The binder covers a patch formed by two helices and a short stretch of loop on a thioredoxin family protein from Salipaludibacillus. The surface mixes greasy and aromatic side chains with serines and charged groups. All structures and binding outcomes here are computed predictions, and none comes from an assay.

The target sequence: MITLKHNGELNTERIKWIYLYTPLCGTCQLARSFIELAEKAYGESFIYELDLNYFKNGAQLWGIESVPCLVKIAEGKPIKKLYAFESVSTVFEFISTH

The starting design, an 80-residue minibinder: QNSDEDFKEVAIVILLEAFLEFSRRLNLSDERSRRKLRRMLKALRRIEEAIESDGGREFRKMSPREFREYVSNSFREYLQ

Co-folded model of the target and the binder:
Amino acid sequence: MITLKHNGELNTERIKWIYLYTPLCGTCQLARSFIELAEKAYGESFIYELDLNYFKNGAQLWGIESVPCLVKIAEGKPIKKLYAFESVSTVFEFISTH
Amino acid sequence: QNSDEDFKEVAIVILLEAFLEFSRRLNLSDERSRRKLRRMLKALRRIEEAIESDGGREFRKMSPREFREYVSNSFREYLQ
């Protein structure tokens, strides 16, 4: 994944995938590993990761309910969200079908 | 334990790479192709589950090349 800086630019016109997490999130490390395995299969890093603590206003506007969360961006807007990181296949299917 | 995790990661990446190779052959504007994709996704989930479970013993006997051929053959069957 590509790490956004704490006050980094969020360009929703170029960014199509955002992974939201917090350092205190017990399941976020497993979700990260699933995403990274999916990216390895694609052969590139294209998902941006962002600590929710530096995105609280944006997260509220996007209706982010919890972390971990993987968000699909289209036309500058969140169009789909994944909260249940059940397996690598779950993450891979979400990425490949949206 | 470390060798078990290394096996699972390698097998999962091979599985996903093979899936991408075969899914690129599908025209998703076609309903028949969308049905094939759904069947391939079910196979993907089944094989991943087997890698994670004790059933992965058969896969551990395979070389990475042999495992790639196995999963490729599985996906190829859904393209018929």

The binder's first helix lies across target Leu37, Lys40, Ala41, Tyr42, Val88 and Phe92, while its second meets Val88, Ser89, Phe92 and Glu93. Each variant is made from, and compared with, the best design so far, called the reference. Mutations are always in the binder.

## Val71 to Ala

What does mutating Val71 to Ala, in the fourth helix, do?

Result: Predicted binding is essentially unchanged. Neither side chain makes steady contact with the target, and the starting design remains the reference.

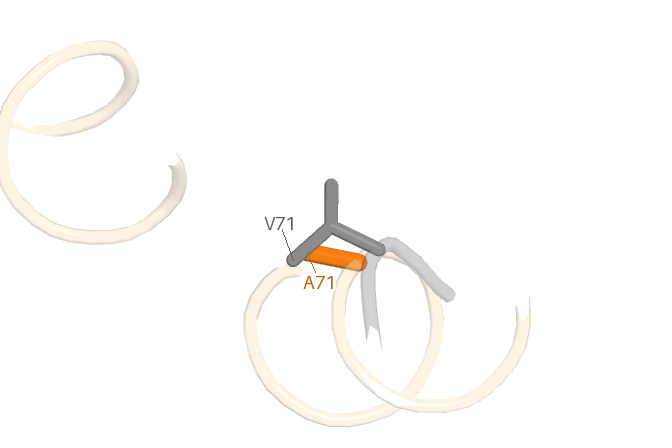
Val71 to Ala, with the old side chain gray and the new one orange; target residues, blue in these close-ups, are too distant to appear here. Here and below, any dashes link polar atoms that lie close in one sampled model; a bond that most other predictions lack is treated as absent in the text.

## Leu16 to Ile

How does the first helix respond to changing Leu16 to Ile?

Result: The mutation is predicted to weaken binding sharply. Leu16 packs against target Ala41 and Phe92, whereas the Ile variant has no reliable pose. Ile is the same size but branches closer to the backbone, so shape may matter here as well as greasiness.

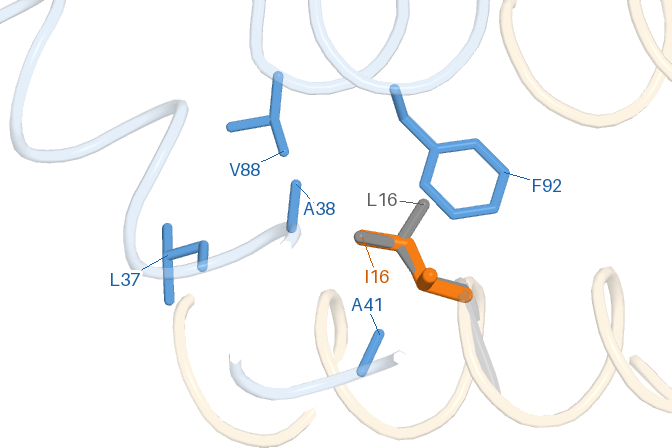
Leu16 to Ile, overlaid on the earlier pose beside target Ala41 and Phe92.

## Leu16 to Phe

What about Leu16 to Phe, which brings in an aromatic ring?

Result: This is predicted to weaken binding. A ring could in principle pack with target Phe92, but the variant cannot be placed with confidence. The space Leu occupies by Ala41 may not accept a broad, rigid group.

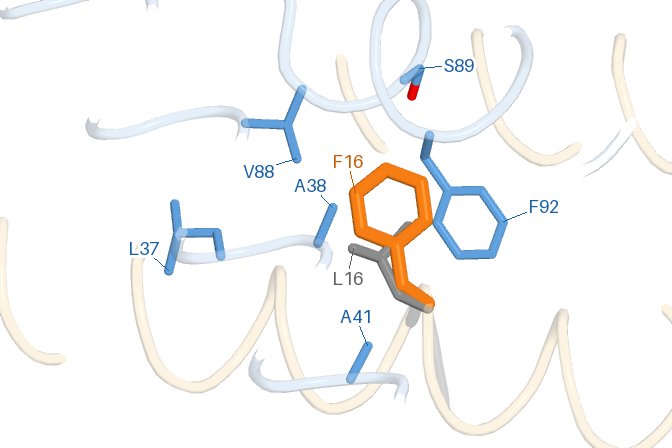
Leu16 to Phe, laid onto the earlier pose near target Ala41, Val88 and Phe92.

## Leu16 to Trp

And Leu16 to Trp, with its double ring?

Result: Binding is predicted to weaken greatly. No dependable arrangement replaces Leu's fit against target Ala41 and Phe92, plausibly because Trp needs much more room. Leu16 stays.

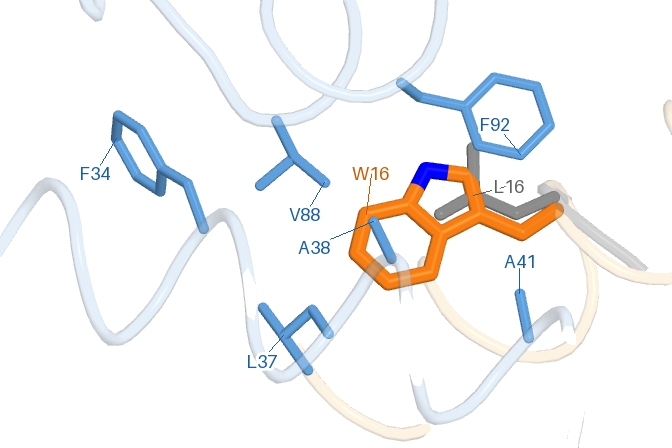
Leu16 to Trp on the earlier pose, with target Phe34, Ala41 and Phe92 among its neighbors.

## Positions 17, 20 and 41

What happens with Glu17 to Gln and Leu20 to Arg in the first helix, plus Leu41 to Met in the second?

Result: Together they are predicted to strengthen binding, and this variant becomes the reference. Gln17 keeps Glu's contact with target Ala41 while shedding the charge, and flexible Met41 rests on target Glu93 as Leu did. Leu20 touched target Ala41, Tyr42 and Phe92; Arg20 retains only Tyr42, whose ring can suit Arg's long stem and flat tip. These contacts do not explain the gain, and no single mutation can take the credit.

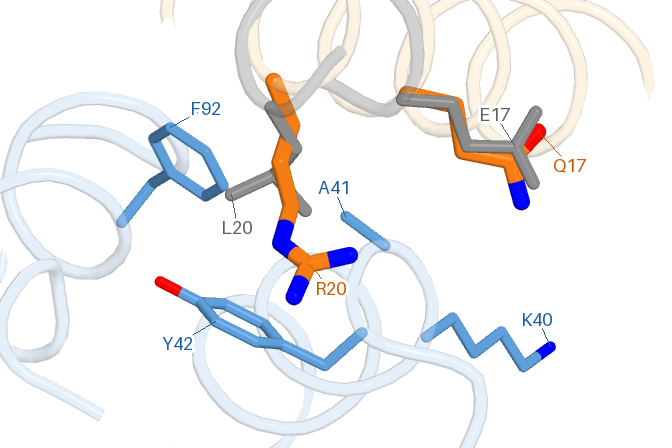
Leu20 to Arg and Glu17 to Gln, with target Lys40, Ala41, Tyr42 and Phe92.

## Leu16 to Ala

On this new reference, what does shortening Leu16 to Ala do?

Result: It is predicted to weaken binding severely, leaving the binder's position uncertain. A lone methyl group probably cannot fill the space between target Ala41 and Phe92 as Leu does.

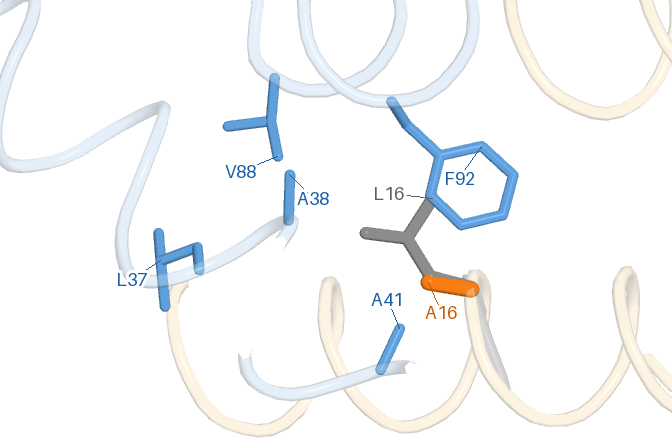
Leu16 to Ala, superimposed on the earlier pose near target Ala41 and Phe92.

## Leu16 to Ile, with Gln17 and Arg20

How does Leu16 to Ile fare now that nearby residues have changed?

Result: Again it is predicted to weaken binding, though the drop is less steep than before. Leu's packing on target Ala41 and Phe92 gives way to an unreliable pose, suggesting that the shape preference survives the changes around it.

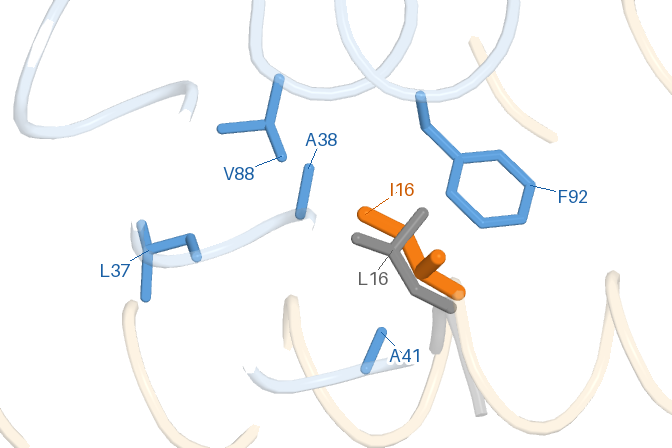
Leu16 to Ile beside target Leu37, Ala38, Ala41, Val88 and Phe92.

## Ala18 to Val

Does Ala18 to Val, also in the first helix, make a difference?

Result: Predicted binding holds about level. Although its neighbors in the sequence touch the target, position 18 makes no lasting contact as either Ala or Val. The reference keeps Ala.

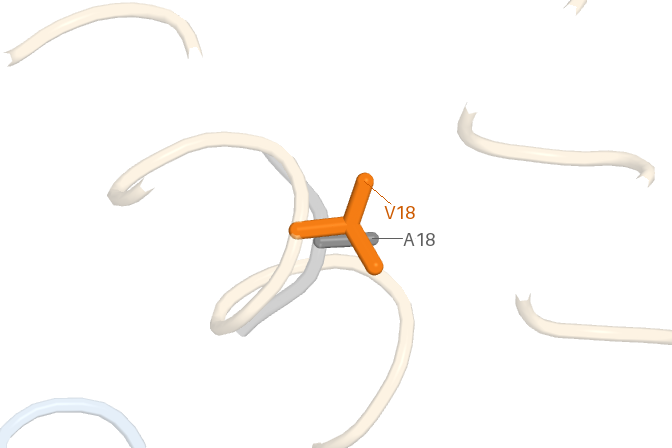
Ala18 to Val, with no target residue near enough to draw.

## Positions 9, 12 and 45

What comes of combining Glu9 to Lys and Ile12 to Glu in the first helix with Arg45 to Asp in the second?

Result: The combination is predicted to weaken binding drastically, and no trustworthy pose emerges. In the reference, Glu9 lies on target Leu37, Ile12 packs on Val88, and Arg45 forms a salt bridge with Glu93. A charge against greasy Val88 and an acid facing Glu93 are both plausible liabilities, but the three effects cannot be separated.

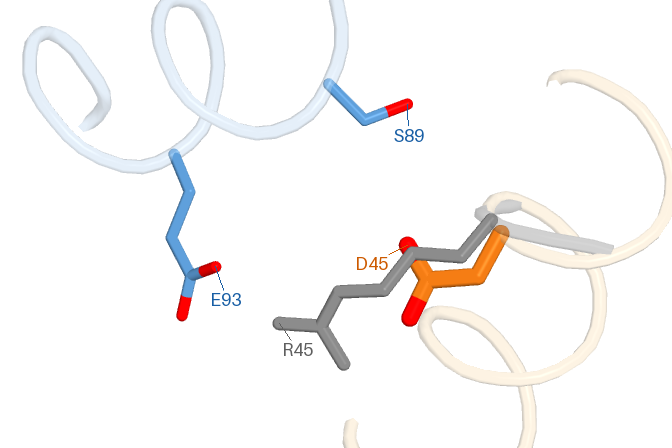
Arg45 to Asp, laid onto the earlier pose by target Ser89 and Glu93.

## Leu16 to Phe, with Gln17 and Arg20

What does Leu16 to Phe do in the current reference?

Result: This time it is predicted to weaken binding by a wide margin. Where Leu sat against target Ala41 and Phe92, the ring yields no convincing fit. Both backgrounds point to Phe having an unsuitable size or shape.

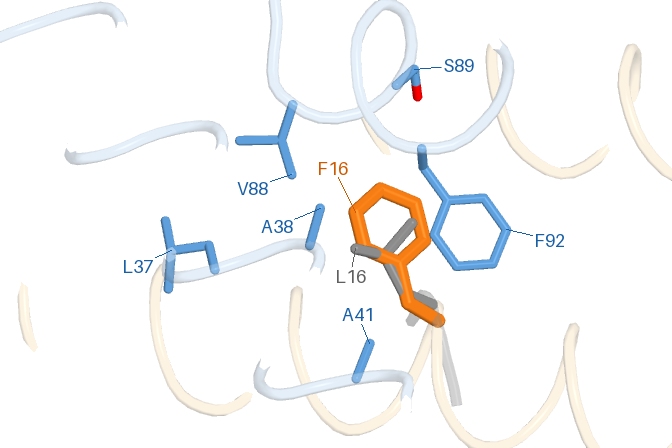
Leu16 to Phe, with target Ala41, Ser89 and Phe92 among the residues shown.

## Glu48 to Lys

What is the effect of Glu48 to Lys, a charge reversal in the second helix?

Result: The swap is predicted to weaken binding greatly. Glu48 packs on target Val88 and Ser89, hydrogen bonds to the backbone of both, and also bonds to the Ser89 side chain. With Lys, the pose becomes doubtful. Backbone NH groups at the start of a helix welcome an acceptor such as a carboxylate, a role Lys cannot fill, which likely explains the loss.

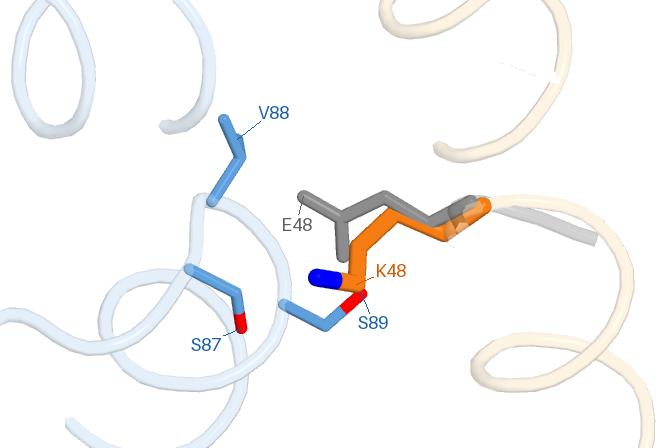
Glu48 to Lys, overlaid on the earlier pose at target Ser87, Val88 and Ser89.

## Arg45 to Leu

How does Arg45 to Leu, trading a charge for a hydrocarbon, play out?

Result: It is predicted to weaken binding. Leu cannot reproduce Arg's salt bridge with target Glu93, and the variant lacks a well-defined pose. With only one mutation involved, this suggests the charge pairing is useful.

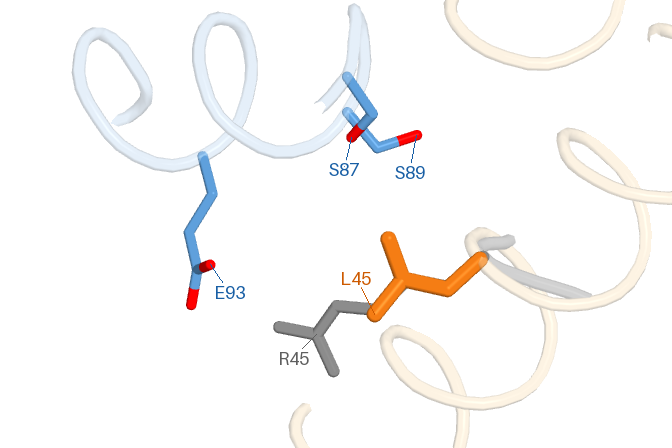
Arg45 to Leu near target Ser87, Ser89 and Glu93.

## Leu16 to Glu

What follows from Leu16 to Glu, which puts an acid in the first helix?

Result: Binding is predicted to weaken, and the docking is uncertain. Burying a charge where Leu meets target Ala41 and Phe92 would be costly. Taken together, the substitutions suggest this site needs both Leu's nonpolar character and its particular shape.

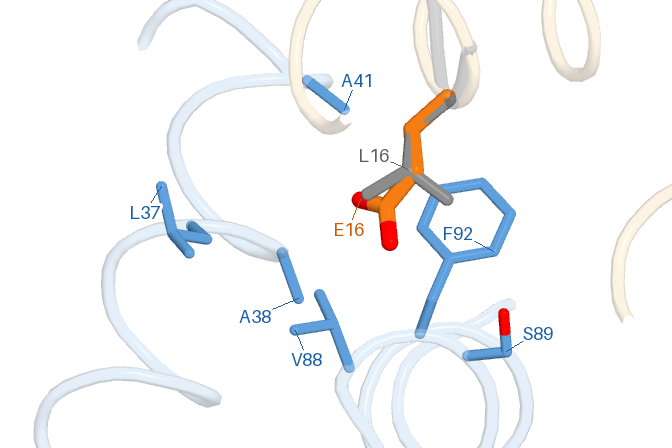
Leu16 to Glu on the earlier pose, near target Ala41, Val88 and Phe92.

## Arg45 to Lys

What about Arg45 to Lys, exchanging one basic side chain for another?

Result: The mutation is predicted to strengthen binding and is carried forward in a new reference. Lys45 preserves the salt bridge with target Glu93 and adds packing against Ser89, while binder Arg20 picks up a contact with target Phe92. The slimmer Lys may settle closer to the surface while still supplying the positive charge.

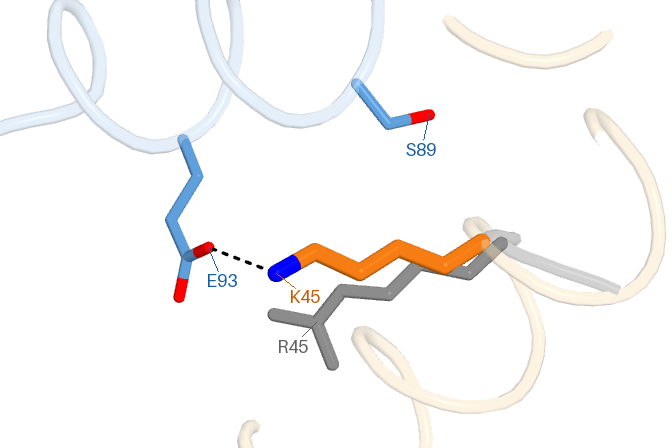
Arg45 to Lys with target Ser89 and Glu93.

## Positions 19, 28 and 44

How do Phe19 to Tyr in the first helix, Leu28 to Asp in a loop and Leu44 to Asp in the second helix work together?

Result: They are predicted to weaken binding severely, with no credible pose. In the reference, Phe19 touches target Phe92, Leu44 packs on Ser89 and Phe92, and Leu28 has no steady target contact. Putting a short acid against the Phe92 ring makes position 44 a natural suspect, although either other mutation could contribute.

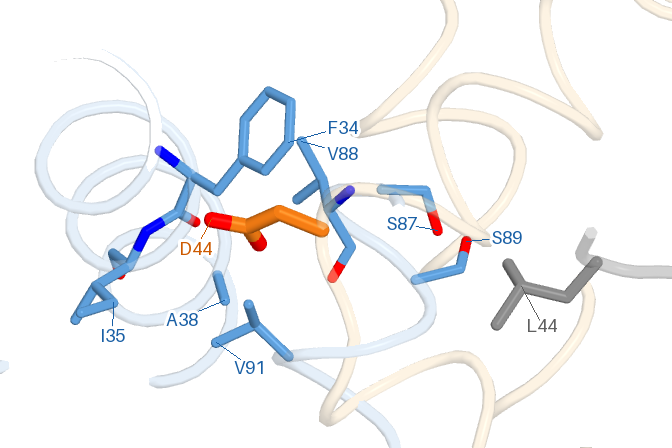
Leu44 to Asp, laid onto the earlier pose near target Ser87, Val88, Ser89 and Val91.

## Val71 to Ala, with Lys45

What does Val71 to Ala do in the reference as it now stands?

Result: Here it is predicted to strengthen binding, so Ala71 joins the reference. Position 71 still makes no steady target contact, leaving the gain unexplained by the interface. The same mutation was neutral in the starting design, so any benefit may depend on the surrounding sequence.

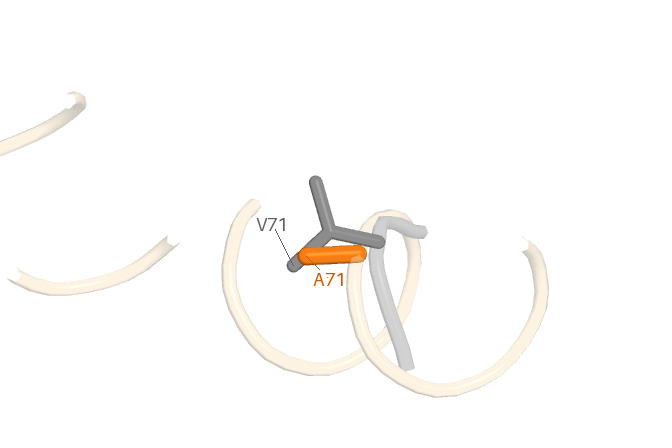
Val71 to Ala, too far from the target for any of its residues to appear.

## Positions 9, 17 and 45

What happens when Glu9 to Arg and Gln17 to Met accompany Lys45 to Glu?

Result: The trio is predicted to weaken binding sharply. Glu9 had rested on target Leu37, Gln17 on Ala41, and Lys45 had touched Ser89 while pairing with Glu93; the variant cannot be reliably positioned. Repulsion between binder Glu45 and target Glu93 would fit the earlier results. However, both variants with an acid at 45 also put a positive charge at 9, so the cause remains open.

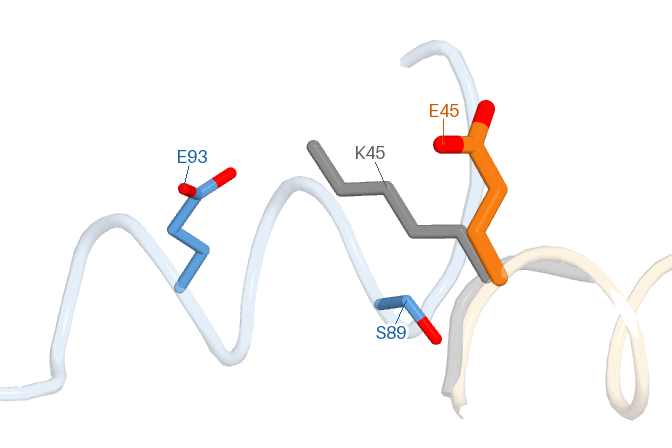
Lys45 to Glu, superimposed on the earlier pose beside target Ser89 and Glu93.

## Arg65 to Glu

Does Arg65 to Glu, a charge reversal in the fourth helix, matter?

Result: Predicted binding stays much the same. Neither residue engages the target steadily, which is probably why the charge has little effect. The reference retains Arg65.

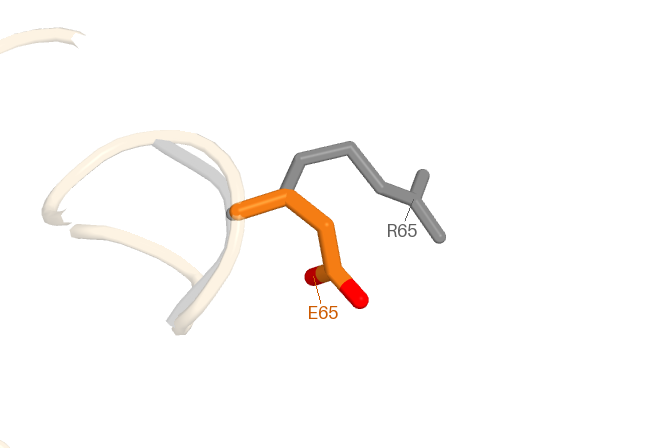
Arg65 to Glu, with no target residue within drawing range.

## Phe19 to His

What does Phe19 to His, a smaller and more polar ring, bring to the first helix?

Result: It is predicted to strengthen binding, giving a new reference. His19 packs on target Phe92 as Phe did, and contacts appear elsewhere: binder Leu16 reaches target Ala38, Met41 reaches Phe92, and Glu48 hydrogen bonds to Ser87. The smaller ring may let both binder helices seat more snugly.

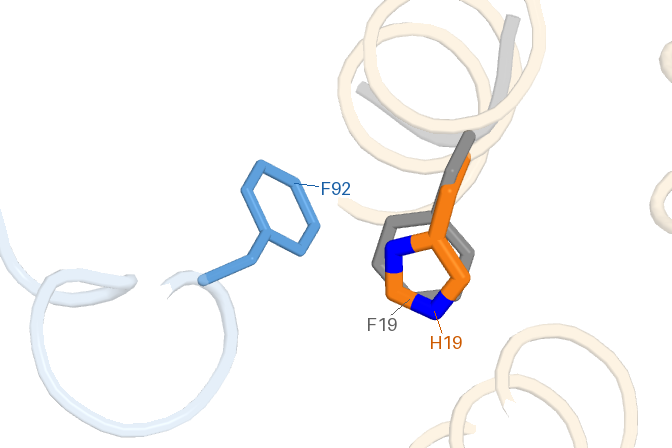
Phe19 to His against target Phe92.

## The final design

The His19 variant is the best overall: QNSDEDFKEVAIVILLQAHREFSRRLNLSDERSRRKLRRMMKALKRIEEAIESDGGREFRKMSPREFREYASNSFREYLQ

It carries Glu17 to Gln, Phe19 to His, Leu20 to Arg, Leu41 to Met, Arg45 to Lys and Val71 to Ala. Its interface is confidently modelled, and it is predicted to bind far more strongly than the starting design.

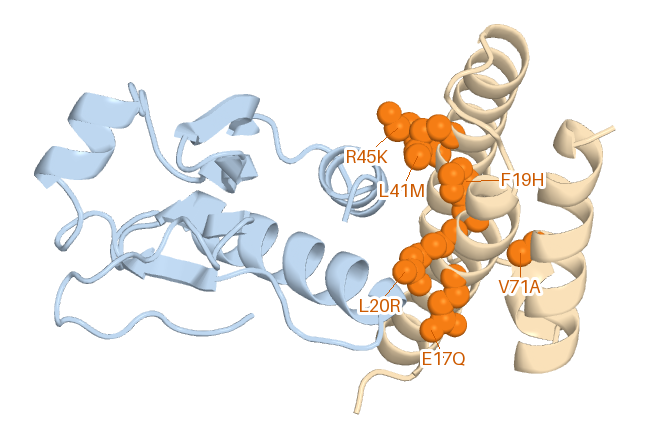
The final complex, with the target pale blue, the binder pale orange and side chains that differ from the start as orange spheres.

## What this target wants

The predictions favor a closely fitted core around target Phe92. Binder position 16 wants Leu, packed against target Ala38, Ala41 and Phe92; Ala, Ile, Phe, Trp and Glu all fare worse. Position 19 does better with the compact ring of His than with Phe. Met41 and Leu44 complete the packing on Phe92, though neither is tested alone.

Beside that core, the predictions favor specific polar partners. Glu48 supplies hydrogen bond acceptors for target Ser87, Ser89 and the backbone of Val88 and Ser89. Position 45 wants a positive charge facing target Glu93, with Lys preferred to Arg.

The remaining contacts are less well tested: binder Glu9 on target Leu37, Ile12 on Val88, Val13 on Lys40, Gln17 on Ala41 and Arg20 on Tyr42. The predictions argue against replacing Leu16, reversing the charge at 48 or removing it at 45. Acids at 12, 44 and 45 also look worth avoiding, though that evidence comes only from combined mutations.